# Mutating a minibinder against a MIP18 family-like protein

The target is a MIP18 family-like domain-containing protein from Rhodothermales.

Target sequence: MTTGQEVDDLSPLEEQIKAVMRSIYDPEIPVPIWDLGLIYGWTIQGAGEDQGSDVTVQMTLTAPNCPAAETLPVEVEQGVNALEGVRHVVIDLVFIPTYSMEMMSDEARLTLGFM

Starting binder sequence: SGNESESEEERKERVYKIFFKMQAGQASAYLNHLIKKLGLSKDDKDAIEALIEEIVEEYRSNFEEFVEEFGFPPETVDEMAENLREYLRRKARQ

Here is the predicted structure of the unmutated complex.
């Protein structure tokens, strides 16, 4: 499982996945979902040559209302699915471990005033 | 620092509000997830209350870490847990 806060050598596809996560914002908190730490990780399975990759994204939510809970996973799925070389995307909503401030990037902590 | 643009007390109040909103948001999403997974409806009040209690206890350690990091009184943990419980009860009625 790969998280952006701990990964040094991302493959080209993983760099594109990270870019998708940095382009999607929480509807109530003005930072990318990547910087909030909502993306716990992903796994990529090659489907062989010519077939593309299957991506499973493990993510959580901090938005309290039902529309936001349905919007962010759809945005992630659609964004990753649109990448070249991606065949299939599954969003795995996870709630354990519970979200904590340690999951925020330093950028997000500074933006929100936690630093 | 706190005297020029924001006092330390004002900063603590602001970070408390942001932190609690994020915790409550995730906990509410988790509750909704469990309700759907278990096929519950609003009429399943005892089951929903049991889920709420389990979730609140799961979040307690996050509250303890926050309280320690930002220097709040230790009793703040129980206050946050009670506020979360009430928040989840409100959300479950909607």
């Amino acid at each position: 499982m790969t998280t952006g806060q701990e990964v040094d050598d991302l493959s080209p596809l993983e760099e594109q996945i990270k870019a998708v996560m940095r382009s999607i914002y929480d509807p109530e908190i003005p930072v990318p979902i990547w910087d909030l730490g909502l993306i716990y990780g992903w796994t990529i399975q090659g489907a062989g040559e010519d077939q593309g990759s299957d991506v499973t994204v493990q993510m959580t939510l901090t938005a309290p209302n039902c529309p936001a809970a349905e919007t962010l996973p759809v945005e992630v799925e659609q964004g990753v699915n649109a990448l070249e070389g991606v065949r299939h995307v599954v969003i795995d909503l996870v709630f354990i471990p519970t979200y904590s401030m340690e999951m925020m990037s330093d950028e997000a902590r500074l933006t929100l005033g936690f630093m | 620092s706190g005297n020029e643009s924001e006092s330390e007390e004002e900063r603590k109040e602001r970070v408390y509000k942001i932190f609690f909103k994020m915790q409550a948001g995730q906990a509410s999403a988790y509750l909704n997830h469990l309700i759907k997974k278990l096929g519950l409806s609003k009429d399943d009040k005892d089951a929903i209350e049991a889920l709420i209690e389990e979730i609140v206890e799961e979040y307690r350690s996050n509250f303890e870490e926050f309280v320690e990091e930002f220097g709040f009184p230790p009793e703040t943990v129980d206050e946050m847990a009670e506020n979360l419980r009430e928040y989840l009860r409100r959300k479950a009625r909607q």

All structures and binding effects here are computed predictions that experiments would have to confirm.

1. What is the binding verdict on V15Y+Q26Y? In binder helix 1, V15 rests against target F114, while Q26 hydrogen-bonds to target T60 and the Y99 backbone and touches L61, T98 and Y99. Unfavorable: predicted binding is far weaker, so the starting design remains the parent sequence, on which the next variant is built. No reliable bound arrangement emerges. Either tyrosine may be too bulky for its site.

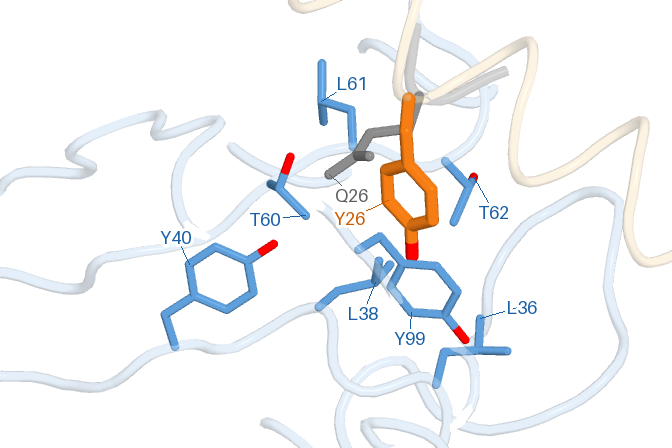
Q26Y, with the old side chain gray, the new one orange, and target L36, L38, Y40, T60, L61, T62 and Y99 blue. These views use one predicted model apiece and draw its polar contacts as dashes; the text goes by what most predictions agree on, which may be fewer bonds.

2. Does E57S, at a helix 2 position with no lasting target contact, weaken the interaction? No, the modelled interaction is essentially unaffected, and the parent sequence stays. Serine does not engage the target either, which probably explains why losing the charge matters little.

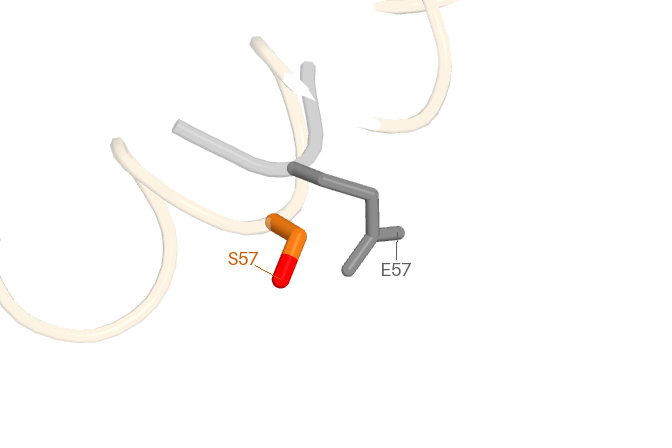
E57S, with no target residue near enough to show.

3. Does Y59V+E69M reduce affinity, given that in helix 2 Y59 leans on target T98 and E69 grazes target M101? No, predicted affinity holds level, and neither mutation is kept. V59 still reaches T98, suggesting that the ring is dispensable, while M69 makes no steady contact. Binder F19 now meets target F114, and binder Q26 hydrogen-bonds to target Y40.

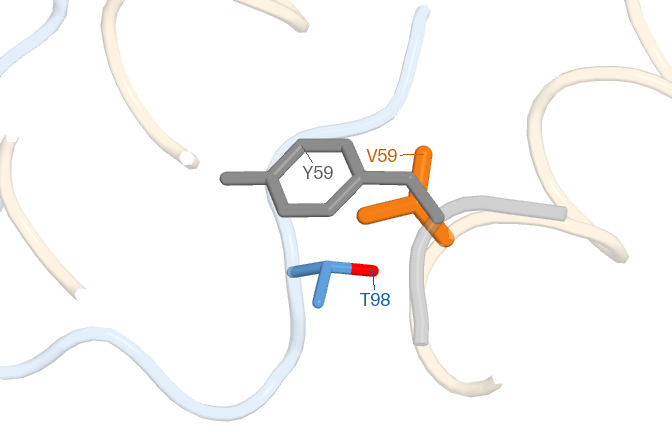
Y59V beside target T98.

4. How does binding fare with E65D, which shortens a helix 2 glutamate lying near the like charge of target E102? The prediction shows no real change, and the parent sequence stands. Aspartate withdraws from E102, binder R11 hydrogen-bonds to the target G113 backbone, and binder M22 touches target T62. The repulsion seems to cost little.

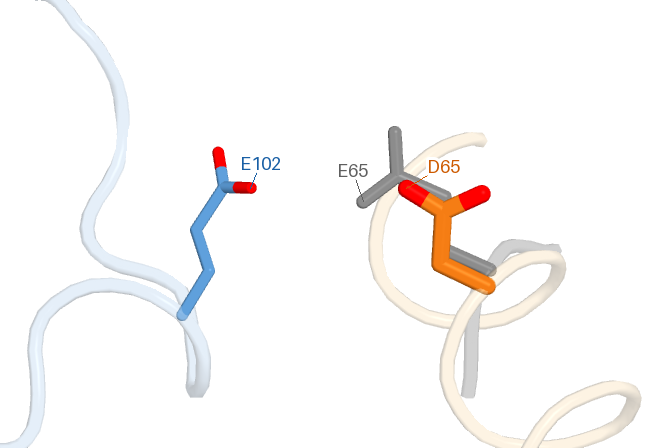
E65D beside target E102.

5. Is the interaction weakened by K21R, where the helix 1 lysine lies against target E28 and forms a salt bridge with it? No, computed binding is much the same, and lysine stays. Arginine touches E28 without the salt bridge, so that charge pair probably contributes little.

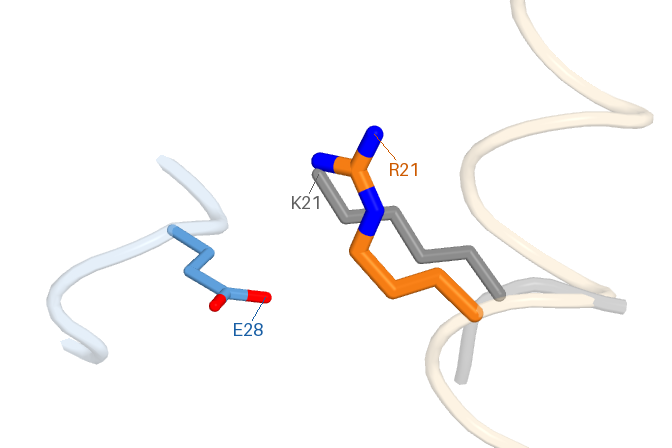
K21R beside target E28.

6. Does E65D+F70D lower affinity by changing the helix 2 residues near target E102 and against target M101, respectively? No, expected affinity is about the same, and the variant is set aside. D65 remains near E102, while D70 touches target M115 and hydrogen-bonds to its backbone. Binder R11, V15 and F19 pick up target M115, G113 and F114, respectively, perhaps offsetting the lost aromatic contact.

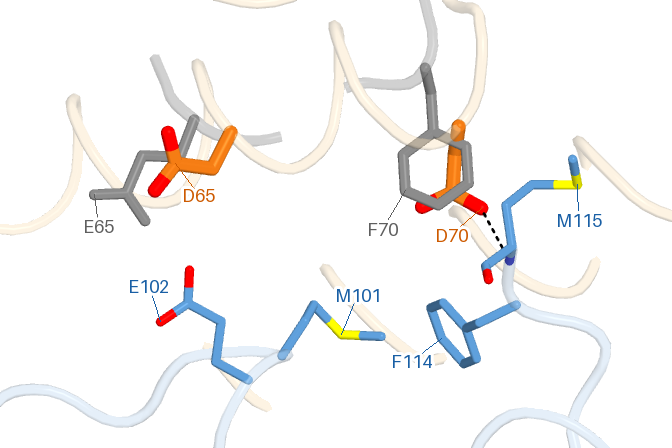
E65D+F70D with target M101, E102, F114 and M115.

7. What is the verdict on Q23I+G25V? In helix 1, Q23 hydrogen-bonds to the target Y99 backbone, and G25 skims target T62, A63 and P64. Indifferent: predicted binding hardly moves, and the parent sequence stays. I23 rests on Y99, and V25 settles against the loop that glycine skimmed. Binder R11, F19 and Q26 also gain contacts, so these additions may balance the lost hydrogen bond.

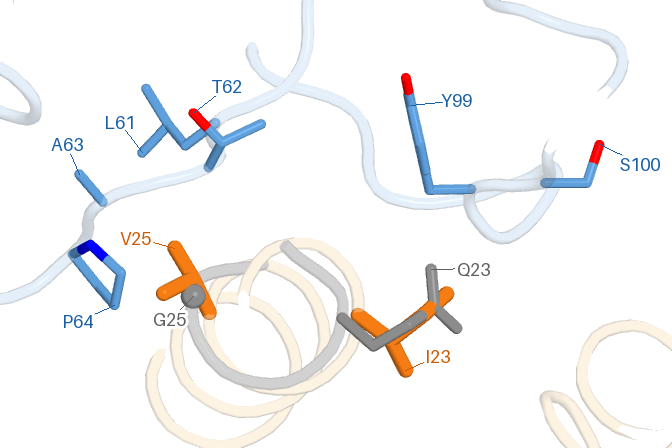
Q23I+G25V with target L61, T62, A63, P64, Y99 and S100.

8. Does N62Y weaken the interaction, replacing a helix 2 asparagine that hydrogen-bonds to target T98 and the Y99 backbone? Yes, it greatly weakens the predicted interaction and is discarded. The binder can no longer be placed with confidence. A large ring probably cannot reproduce the small amide's hydrogen bonds and may crowd the target loop.

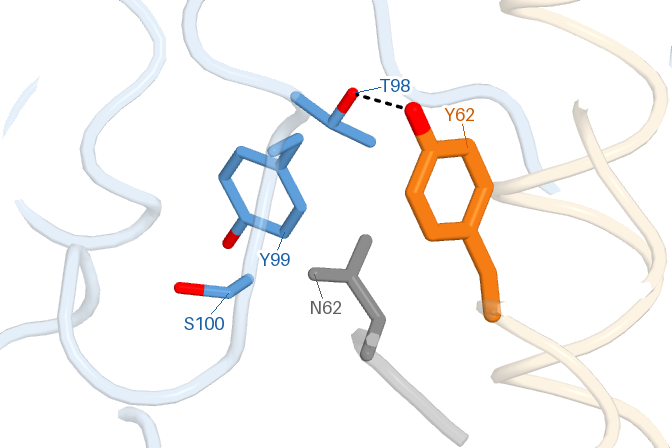
N62Y with target T98, Y99 and S100.

9. Is affinity reduced by R11K+I18V, in helix 1 where R11 brushes target G113 and F114 and I18 sits against F114? No, computed affinity is about level, and neither mutation is adopted. V18 keeps the F114 contact. The binder loses R14's hydrogen bond, K21's salt bridge and M22's contact with target I29, but F19 reaches target F114 and M22 reaches target L112, possibly compensating.

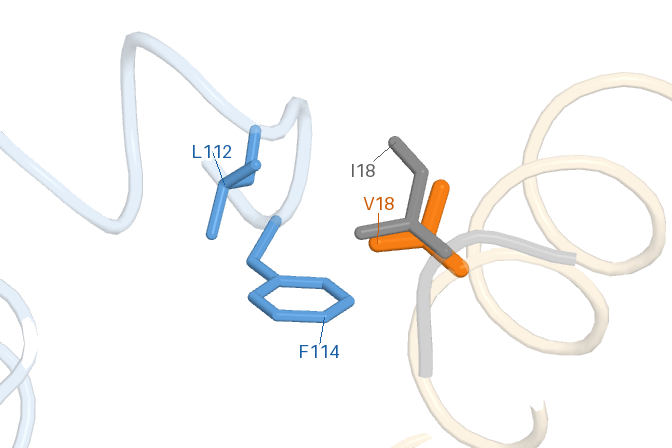
I18V with target L112 and F114.

10. What happens to binding with R11L+N62Y, which replaces the arginine brushing target G113 and F114 and the asparagine bonded to target T98 and Y99? It is predicted to be far weaker, and the parent sequence stands. No dependable complex emerges. N62Y alone behaves the same way, so it is the likely cause, and R11L does not rescue it.

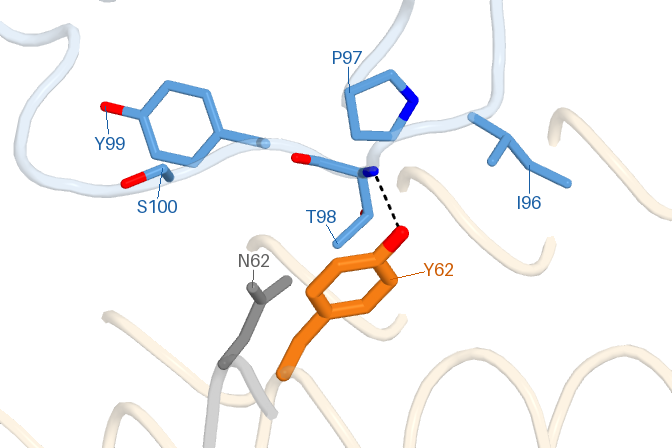
N62Y with target I96, P97, T98, Y99 and S100.

11. Does I18H+F70I loosen the interaction, given that binder I18 touches target F114 and binder F70 touches target M101? No, the modelled interaction is essentially unchanged, and the variant is not kept. H18 shifts to target L112, I70 and binder F19 meet F114, and binder R11 and V15 engage target G113. This end of the target appears to accept several packing arrangements.

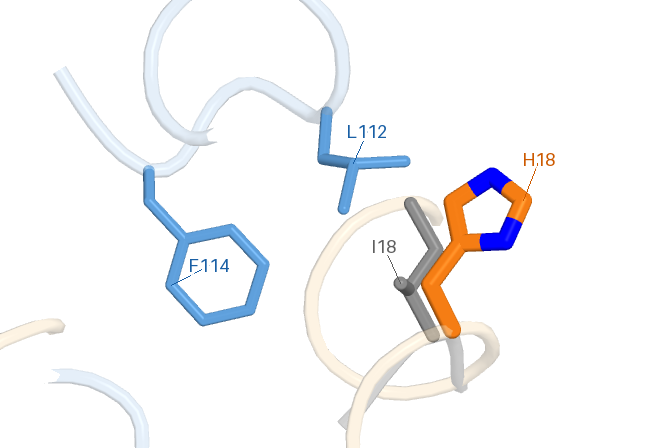
I18H with target L112 and F114.

12. Does Q26N reduce affinity by shortening the helix 1 glutamine that hydrogen-bonds to target T60 and the Y99 backbone and touches L61, T98 and Y99? No, it raises predicted affinity greatly, and this variant becomes the parent sequence. Asparagine keeps both hydrogen bonds, still rests on Y99, and adds a bond to the target L61 backbone. Binder M22 also gains target T62. With one methylene fewer, the amide probably fits better between the two target loops and has less flexibility to lose on binding.

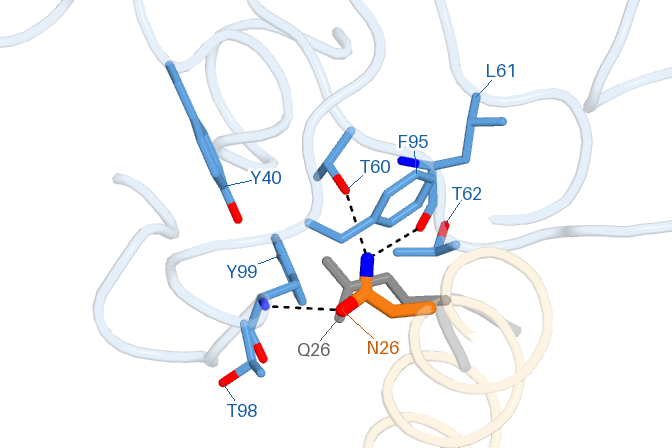
Q26N with target Y40, T60, L61, T62, F95, T98 and Y99.

13. What is the binding verdict on Y59H, at the helix 2 tyrosine lying against target T98? Indifferent: no real change is predicted, and tyrosine stays. Histidine keeps the contact, as valine does in variant 3, so T98 seems undemanding about its partner here.

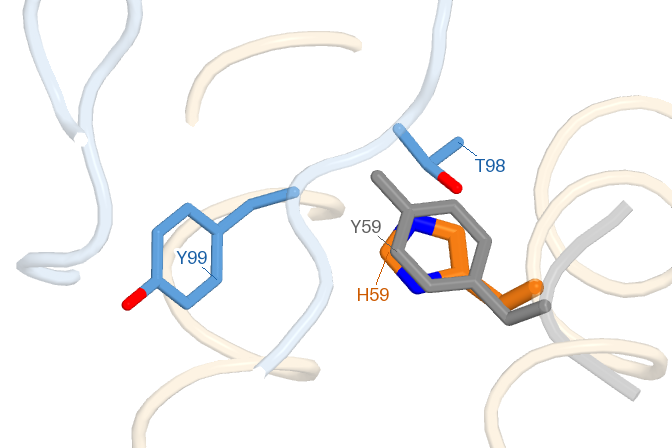
Y59H with target T98 and Y99.

14. Does V15Y+Y30I weaken the interaction, altering helix 1 where V15 meets target F114 and Y30 covers target F95 and I96? Yes, predicted binding falls sharply, and both mutations are dropped. The binder's placement becomes uncertain. Both variants containing V15Y fare badly, which hints at crowding near F114, but neither isolates it, and losing the Y30 ring may also matter.

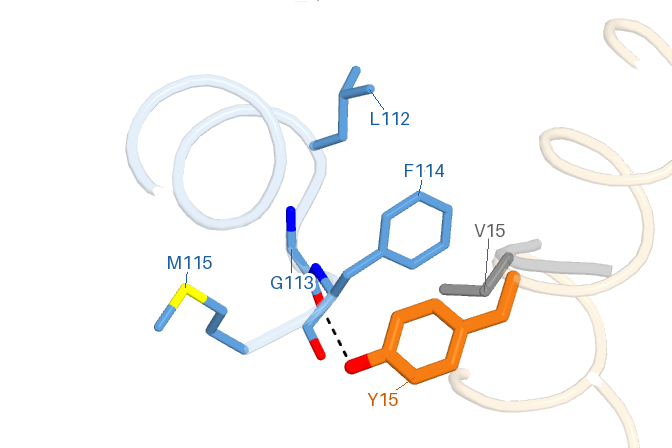
V15Y with target L112, G113, F114 and M115.

15. Does V15I cost affinity by slightly enlarging the helix 1 side chain against target F114? No, expected affinity is left as it is, and valine is retained. Isoleucine makes the same contact, suggesting that the site has room for an extra carbon but gains nothing from it.

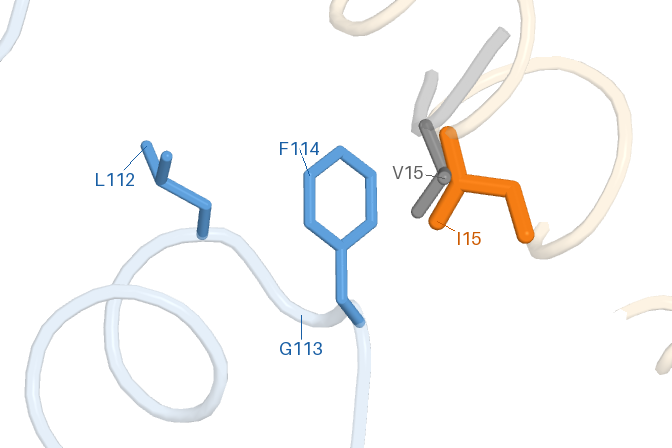
V15I with target L112, G113 and F114.

16. How does binding respond to N32I, at a helix 1 asparagine that hydrogen-bonds to target N65? Computed binding scarcely changes, and the parent sequence stays. Isoleucine only grazes target P64, while binder R11 gains a hydrogen bond to the target F114 backbone. The bond to N65 appears expendable.

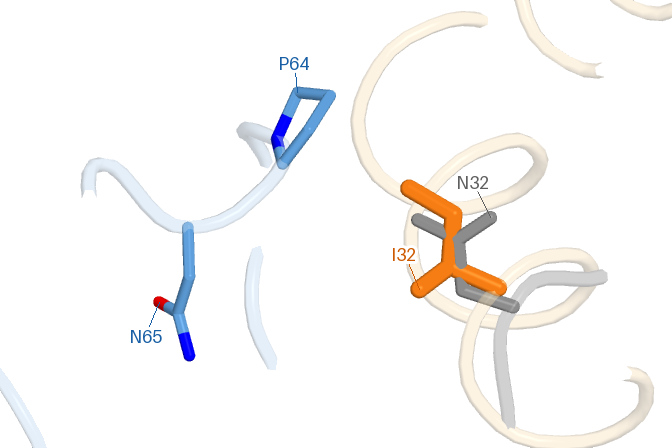
N32I with target P64 and N65.

17. Is the interaction weakened by M22L+G25L? In helix 1, M22 nestles among target I29, T62, Y99 and M104, and G25 lightly touches the target loop from L61 to P64. Yes, the predicted interaction is weaker, and the variant is dropped. L22 exchanges M104 for target L36, L25 presses on target E28 and T62, and binder I18 gains target L112. The contacts do not clearly explain the loss, though leucine may be too large at position 25, where valine is tolerated in variant 7.

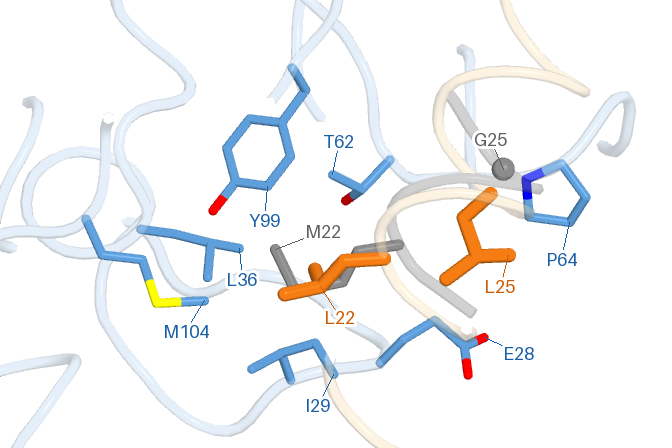
M22L+G25L with target E28, I29, L36, T62, P64, Y99 and M104.

18. Does A29L+F70S reduce affinity, when A29 in helix 1 touches target F95 and F70 in helix 2 lies on target M101 and F114? No, it raises predicted affinity, and both mutations enter the parent sequence. L29 spans target L61, P64 and F95, while S70 has no lasting contact. Binder V15, N26 and F66 gain target G113, T62 and F114, respectively. Leucine plausibly fills a hydrophobic hollow while F66 covers for the missing ring, but neither mutation is tested alone.

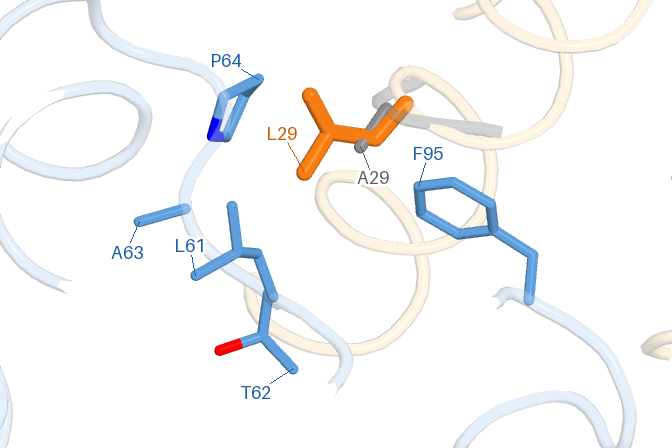
A29L with target L61, T62, A63, P64 and F95.

19. What is the verdict on M22L alone, at the helix 1 methionine among target I29, T62, Y99 and M104? Indifferent: modelled binding is about the same, and methionine stays. Leucine again trades M104 for target L36, and binder L29 gains target T62. This points to G25L as the likelier problem in variant 17, although the parent sequences differ.

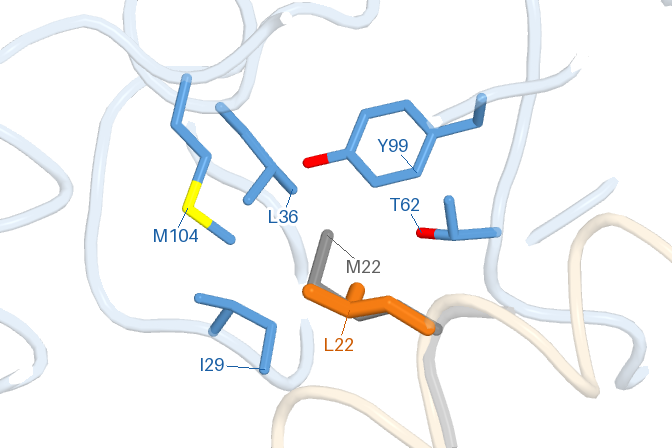
M22L with target I29, L36, T62, Y99 and M104.

The best design overall carries Q26N+A29L+F70S and is predicted to bind far better than the starting design, with a confidently modelled interface.

Final binder sequence: SGNESESEEERKERVYKIFFKMQAGNASLYLNHLIKKLGLSKDDKDAIEALIEEIVEEYRSNFEEFVEESGFPPETVDEMAENLREYLRRKARQ

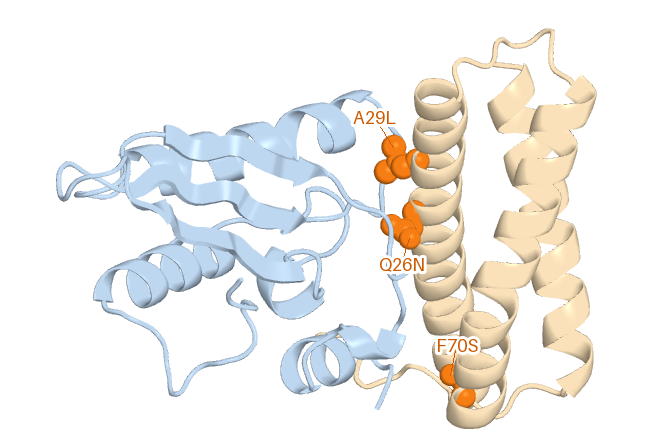
The final complex, with the target pale blue, the binder pale orange, and the side chains changed by Q26N+A29L+F70S as orange spheres.

What does this target want from a binder? The predictions favor compact amides that hydrogen-bond to its loops: binder N26 to target T60 and the L61 and Y99 backbones, and binder N62 to target T98 and the Y99 backbone.

Around these, they favor hydrophobic packing. Methionine or leucine suits binder position 22, against target I29 and Y99, and valine or isoleucine suits position 15, against target F114. Leucine at 29, favored together with serine at 70, reaches target L61, P64 and F95. The best design also places Y30 and H33 on target F95, and F19 and F66 on target M101 and F114, though their individual contributions are untested. Binder positions 18, 21, 32, 57, 59 and 65 accept the substitutions tried with little predicted effect.

The predictions argue most clearly against tyrosine at binder position 62. Tyrosine at 15 or 26, isoleucine at 30 and leucine at 25 are also suspect, although that evidence comes only from paired mutations.